Substitutions in a nanobody against a bacterial acylphosphatase

The site on this bacterial acylphosphatase posed a problem of mixed chemistry. Its helices exposed aromatic rings and small side chains, which call for close nonpolar packing, among polar and charged groups that are costly to bury without a partner. A nanobody had to accommodate both with its three binding loops, CDR1 to CDR3. All structures and binding outcomes here came from a model, and none was measured.

Target sequence: MAIAKRLIISGRVQGVGFRYFAQSTALAYKLKGWVRNLSDGTVELHVEGEESNYESFKQALRDGNRFVGVEHIHETESSEEGHRKFDIRY

Starting nanobody: EVQLVESGGGLVQPGGSLRLSCAASGRTIKHYILAWYRQAPGKGRELVAGITPLGDTKYADSVKGRFTISRDNAKNTLYLQMNSLRPEDTAVYYCAAVLVGYIGGVSYEESAFEYWGQGTLVTVSS

Structure prediction before any mutation:
Amino acid sequence: MAIAKRLIISGRVQGVGFRYFAQSTALAYKLKGWVRNLSDGTVELHVEGEESNYESFKQALRDGNRFVGVEHIHETESSEEGHRKFDIRY
Amino acid sequence: EVQLVESGGGLVQPGGSLRLSCAASGRTIKHYILAWYRQAPGKGRELVAGITPLGDTKYADSVKGRFTISRDNAKNTLYLQMNSLRPEDTAVYYCAAVLVGYIGGVSYEESAFEYWGQGTLVTVSS
């Protein structure tokens, strides 16, 4: 089942390579959308694709890596925007 | 911070079967791209098989139809089932891992992998 979600992520997520981590992880899970930093220190994502792949992606972000530490993911429903890639936006 | 340990190598006759295991510790492997490589005497290390977190697989042409890569995330272990073994399969077999998101996309180039096991010897001989 296809989904589209909007995420606001807080934690150690700016200045630590999070946007690249998110983009690369999304590609590995065959997801589309985008990621950008927000001025309040959080990161916003739009993610669309297969639901089970999205759930795995979300867990991978929560598990993080050596530098990235996700504290909270605020998730809301969104509409498909028809992305063919997963882009970093500025 | 991921450690990989291979086991299951040994001496086997041509046509025989062997199952290799690669036990991981330190972190769960569920978000890792995993691979088996091998190195025969006097040759470079070559990809044997790879598997993504989604279960997509890739095989070297020389092993297609004979070898099966699989992963068990609950046991934190990677496997290689080797059937119809041939003398040219004789090599040291290594498991390798890299976190999704560490490199751009999915790559099975040897240099893409961050963690490597010490290897297990497989000898196929009469």

At the start, CDR1 hydrogen-bonded to target Tyr29 and Asp63, CDR2 met Tyr29, Lys30 and Asn53, and CDR3 reached Tyr20 and Ala28. Each variant was built from and compared with the template, meaning the best design so far.

1. Changing tyrosine 102 to tryptophan and glycine 104 to glutamate, both in CDR3, was predicted to diminish binding. Tyr102 had grazed target Tyr20, to which the backbone of Gly104 had hydrogen-bonded. The variant could not be placed with confidence, and the effects of the larger ring and the new charge could not be separated.

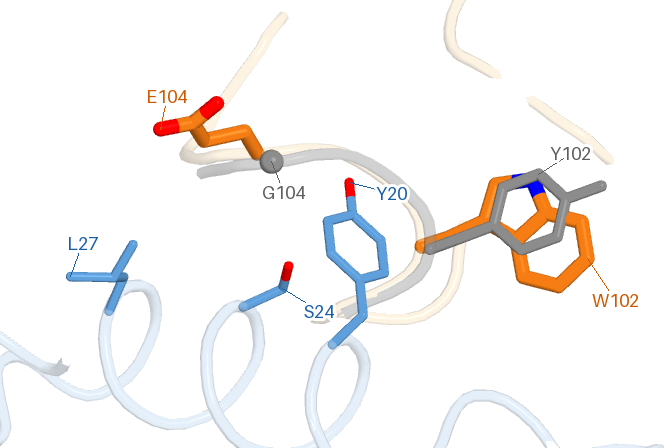
Tyrosine 102 to tryptophan and glycine 104 to glutamate near target Tyr20, Ser24 and Leu27, with old side chains gray, new ones orange and target residues blue. Throughout, dashed lines are the polar contacts of just the one model drawn; the description keeps to bonds found in a majority of the models.

2. With histidine 31 changed to valine in CDR1, the nanobody was far less likely to bind, by the model. His31 had hydrogen-bonded to target Tyr29 and Asp63 and rested against Gln59, Ala60 and Asp63. Valine's shorter side chain cannot form hydrogen bonds, which may explain why no reliable pose emerged.

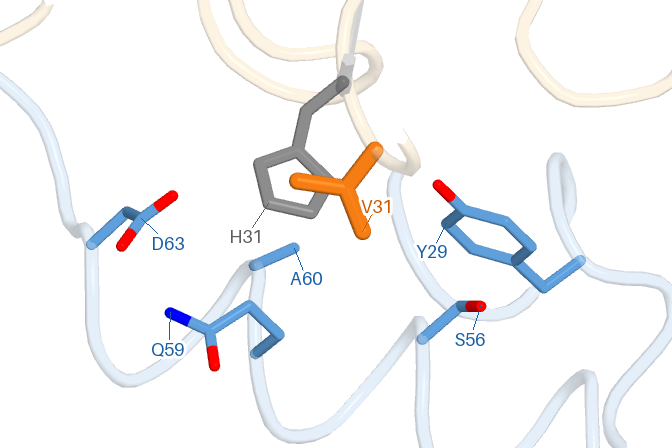
Histidine 31 to valine, with target Tyr29, Gln59, Ala60 and Asp63.

3. A substitution of isoleucine 33 to threonine in CDR1 was inferior by the score. Ile33 had made no consistent target contact, yet the pose became uncertain. The contacts did not explain this, though isoleucine may have supported the loops from within.

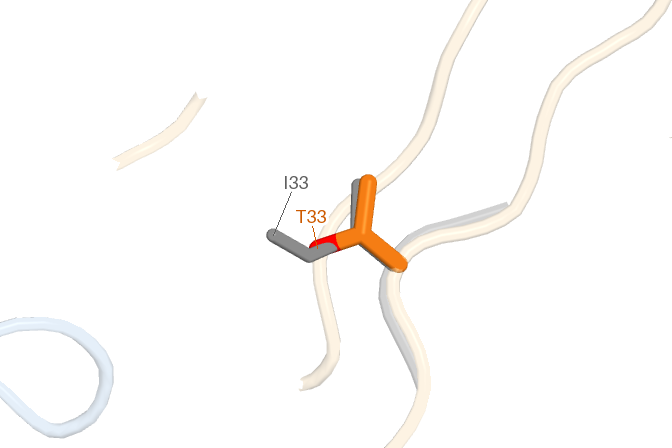
Isoleucine 33 to threonine, with no target residue near enough to draw.

4. The modelled interface improved on changing threonine 52 to serine in CDR2 and isoleucine 103 to valine in CDR3. Position 52 had no lasting target contact before or after. Ile103 had brushed target Tyr20 and Ser24, whereas Val103 brushed only Tyr20. Elsewhere, binder Glu114 gained a salt bridge to target Arg66, perhaps because the loops settled differently. Neither substitution could be credited alone, and both entered the template.

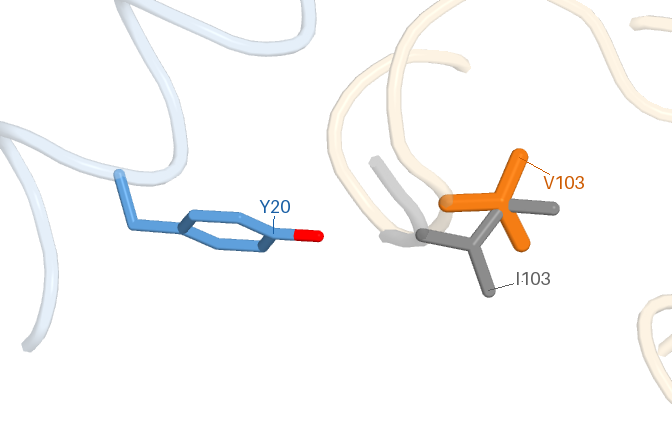
Isoleucine 103 to valine beside target Tyr20.

5. Changing tyrosine 102 to methionine was predicted to boost binding, and the substitution was kept. Both side chains lay against target Asn65, and binder His31 lost its hydrogen bond to target Asp63, so the contacts gave no clear reason. Flexible methionine may have fitted this target loop more easily than a rigid ring.

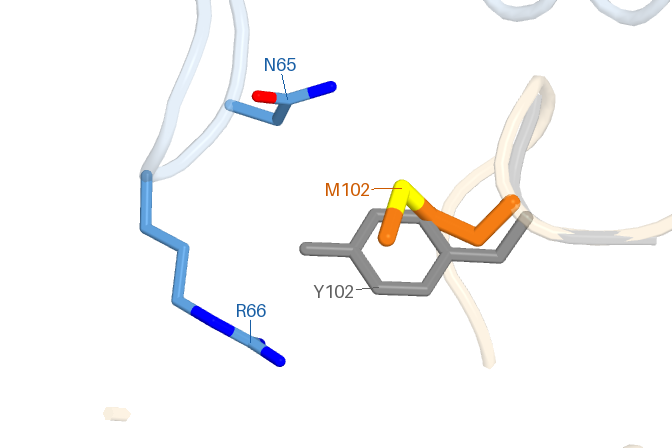
Tyrosine 102 to methionine near target Asn65 and Arg66.

6. Aspartate 56 to glutamine in CDR2, combined with methionine 102 to tyrosine, was far inferior by the score. Asp56 had formed a salt bridge with target Lys30, and Met102 had leaned on target Asn65. The variant had no dependable pose. It undid the preceding gain, and removing the charge opposite the lysine probably added to the cost.

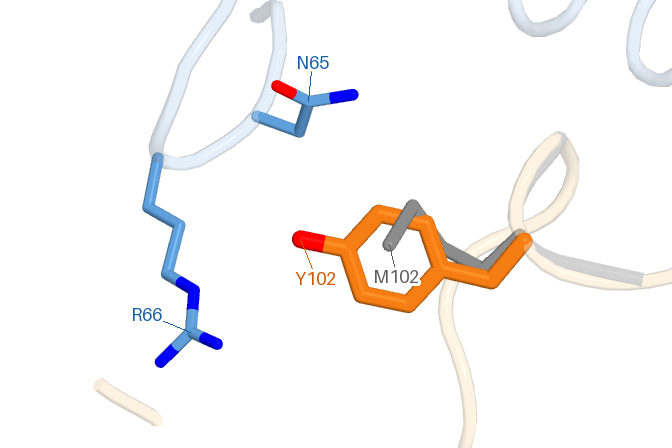
Methionine 102 to tyrosine near target Asn65 and Arg66.

7. On changing aspartate 56 to glutamate and glycine 101 to proline, the modelled interface deteriorated sharply. Asp56 had paired with target Lys30, while Gly101 in CDR3 had skimmed target Tyr20, Phe21, Ser24 and Thr25. Glutamate keeps the charge but extends its reach, and proline restricts the backbone, so either could have left the pose unresolved.

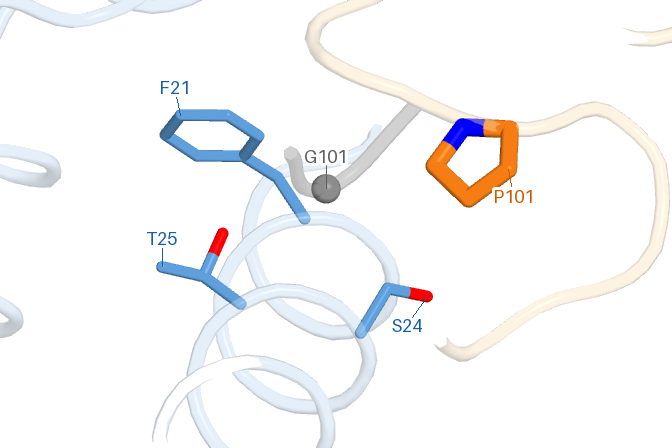
Glycine 101 to proline, overlaid on the template's pose, with target Phe21, Ser24 and Thr25.

8. Leucine 54 to tyrosine in CDR2 was predicted to diminish binding greatly. Leu54 had nestled against target Tyr29, Lys30 and Asn53, and the model found no convincing placement for the variant. A long, flat ring probably could not fit where the compact, branched leucine had.

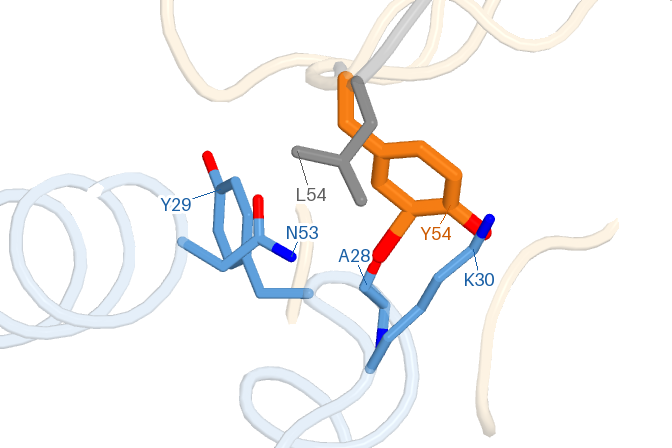
Leucine 54 to tyrosine among target Ala28, Tyr29, Lys30 and Asn53.

9. The variant combining proline 53 to leucine with glycine 104 to threonine was much less likely to bind, by the model. Pro53 in CDR2 had sat against target Tyr29, and the Gly104 backbone had bonded to target Tyr20. No trustworthy pose remained. Losing proline's rigidity might have mattered, but neither substitution was tested alone.

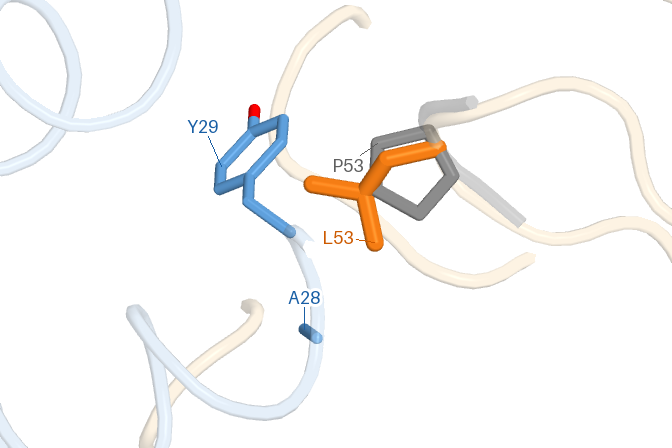
Proline 53 to leucine beside target Ala28 and Tyr29.

10. Proline 53 to valine was inferior by the score. Val53 kept the contact with target Tyr29 and added Ala28, but binder Val100 and Val106 both lost their packing against that alanine. New contacts from binder His31 to target Ser56 and from Val100 to target Thr25 apparently did not compensate. A substitution in one loop could thus disturb another.

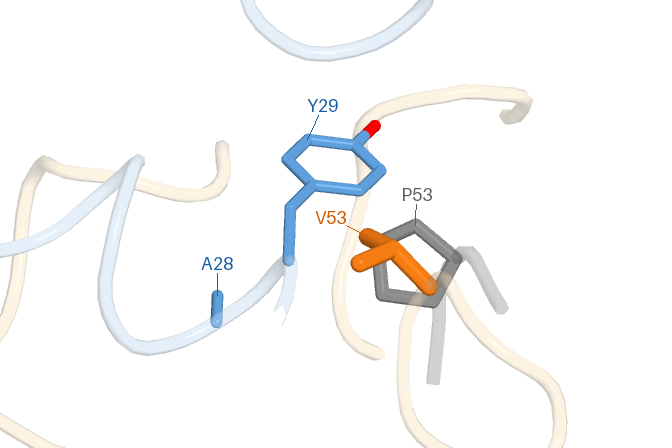
Proline 53 to valine beside target Ala28 and Tyr29.

11. Changing glycine 104 to serine left predicted binding about the same, and the template kept glycine. The hydrogen bond to target Tyr20 persisted, plausibly because it used the binder's backbone and needed no particular side chain.

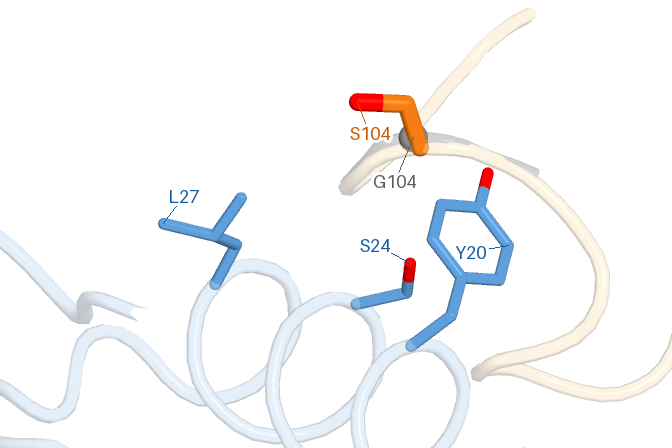
Glycine 104 to serine near target Tyr20, Ser24 and Leu27.

12. Leucine 99 to tyrosine in CDR3 was superior by the score, and this variant became the template. Leu99 had touched target Asn65, whereas Tyr99 packed against Phe21 and hydrogen-bonded to the backbone of Ala60. Tyrosine seemed to suit this spot by offering a ring to an aromatic neighbour and a hydroxyl to a polar one. Binder His31 also gained contact with target Ser56, and binder Val100 with target Thr25 and Tyr29.

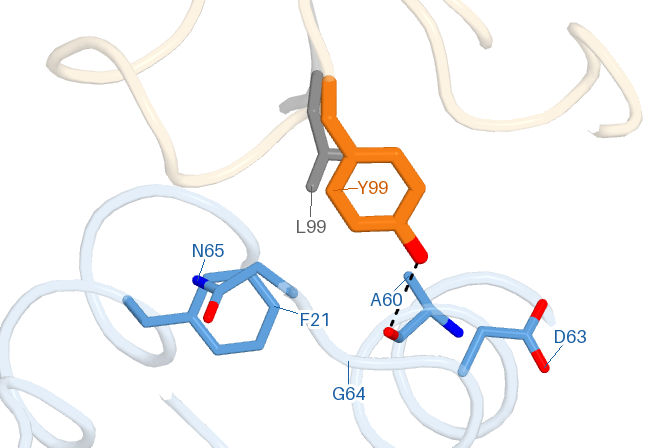
Leucine 99 to tyrosine, with target Phe21, Ala60 and Asn65.

13. The modelled interface deteriorated on changing tyrosine 99 to glutamine. Gln99 hydrogen-bonded to the target backbone at Gly64 instead of Ala60 and no longer packed against Phe21, while binder Val100 lost target Thr25. A polar group alone seemed unable to replace the ring and hydroxyl together.

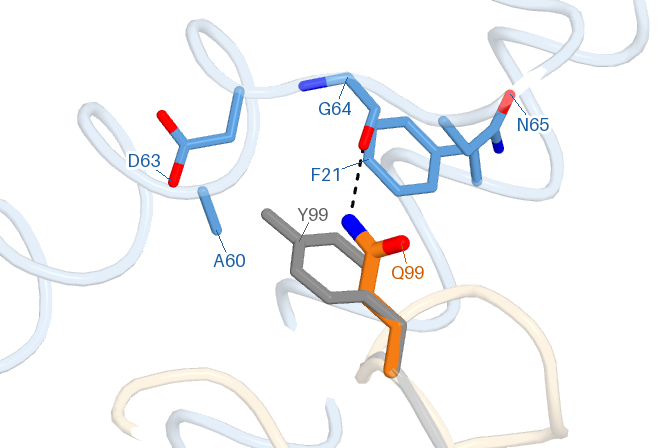
Tyrosine 99 to glutamine, with target Phe21, Ala60 and Gly64.

14. Aspartate 56 to threonine made the nanobody less likely to bind, by the model. The salt bridge to target Lys30 gave way to a glancing contact. As a lone substitution, it pointed more directly than the earlier pairs to the value of this charge.

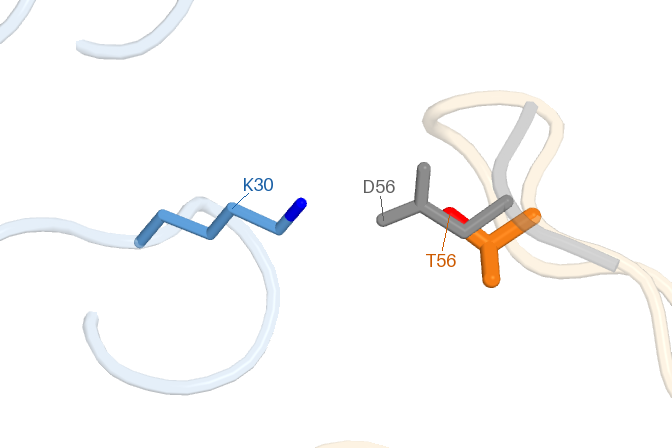
Aspartate 56 to threonine beside target Lys30.

15. Changing glycine 101 to glutamate was predicted to diminish binding severely. Gly101 had lain lightly over target Tyr20, Phe21, Ser24 and Thr25, and the variant could not be reliably positioned. There was probably little room against the helix for a long, charged side chain, or the loop needed glycine's flexibility.

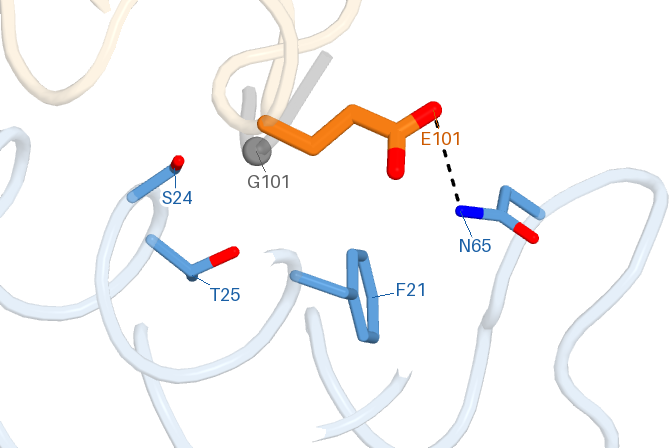
Glycine 101 to glutamate near target Phe21, Ser24, Thr25 and Asn65.

16. Valine 106 to tyrosine in CDR3 proved inferior by the score. Both residues rested on target Ala28, but the backbone hydrogen bond from binder Gly104 to target Tyr20 disappeared. The bulky ring may have displaced the neighbouring stretch of loop.

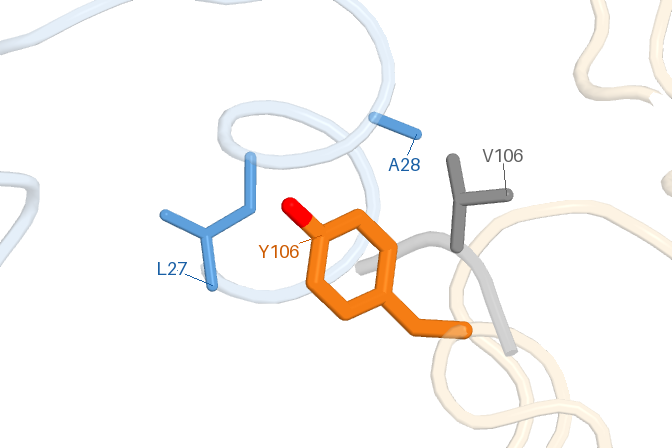
Valine 106 to tyrosine beside target Leu27 and Ala28.

17. With glycine 104 changed to isoleucine, the nanobody was about as likely to bind, by the model, and the template stayed unchanged. Ile104 lost the backbone hydrogen bond to target Tyr20 and only grazed Ser24 and Leu27. Either that bond contributed little or the light contacts offset its loss.

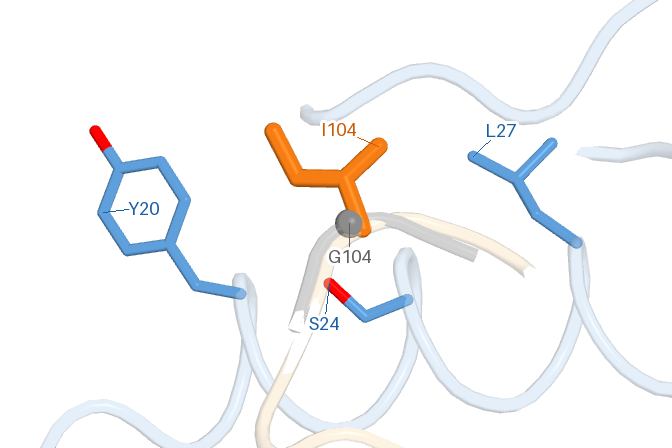
Glycine 104 to isoleucine near target Tyr20, Ser24 and Leu27.

The best design was variant 12, which carried threonine 52 to serine, leucine 99 to tyrosine, tyrosine 102 to methionine and isoleucine 103 to valine. It was far superior to the starting nanobody by the score, although its interface was predicted with only moderate confidence.

Final nanobody: EVQLVESGGGLVQPGGSLRLSCAASGRTIKHYILAWYRQAPGKGRELVAGISPLGDTKYADSVKGRFTISRDNAKNTLYLQMNSLRPEDTAVYYCAAVYVGMVGGVSYEESAFEYWGQGTLVTVSS

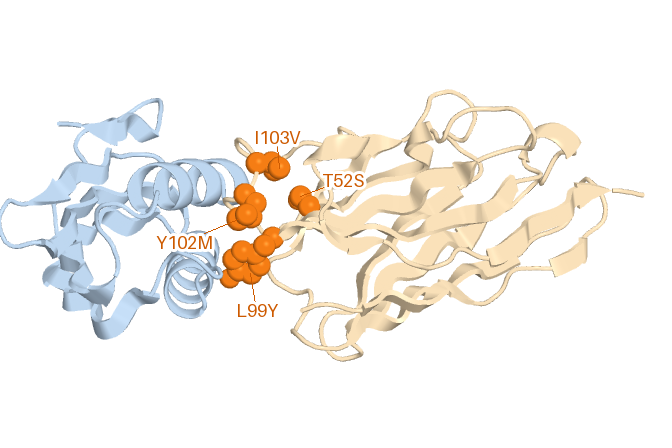
The final complex, with the target pale blue, the binder pale orange and side chains that differ from the start as orange spheres.

For this target, the predictions favored a binder with histidine at 31 to hydrogen-bond to target Tyr29, proline at 53 and leucine at 54 to pack around that ring, and aspartate at 56 to pair with target Lys30. In CDR3 they favored tyrosine at 99, reaching both target Phe21 and the Ala60 backbone, glycine at 101 against the helix, and methionine over tyrosine at 102 beside target Asn65. Binder Val100 and Val106 covered target Ala28, and binder Glu114 paired with target Arg66, although positions 100 and 114 were never varied.

Position 104 tolerated serine or isoleucine without predicted gain. The predictions argued against tyrosine's bulk at 54 or 106, valine at 31 or 53, threonine in place of Ile33, glutamate at 101, and removal of the negative charge at 56.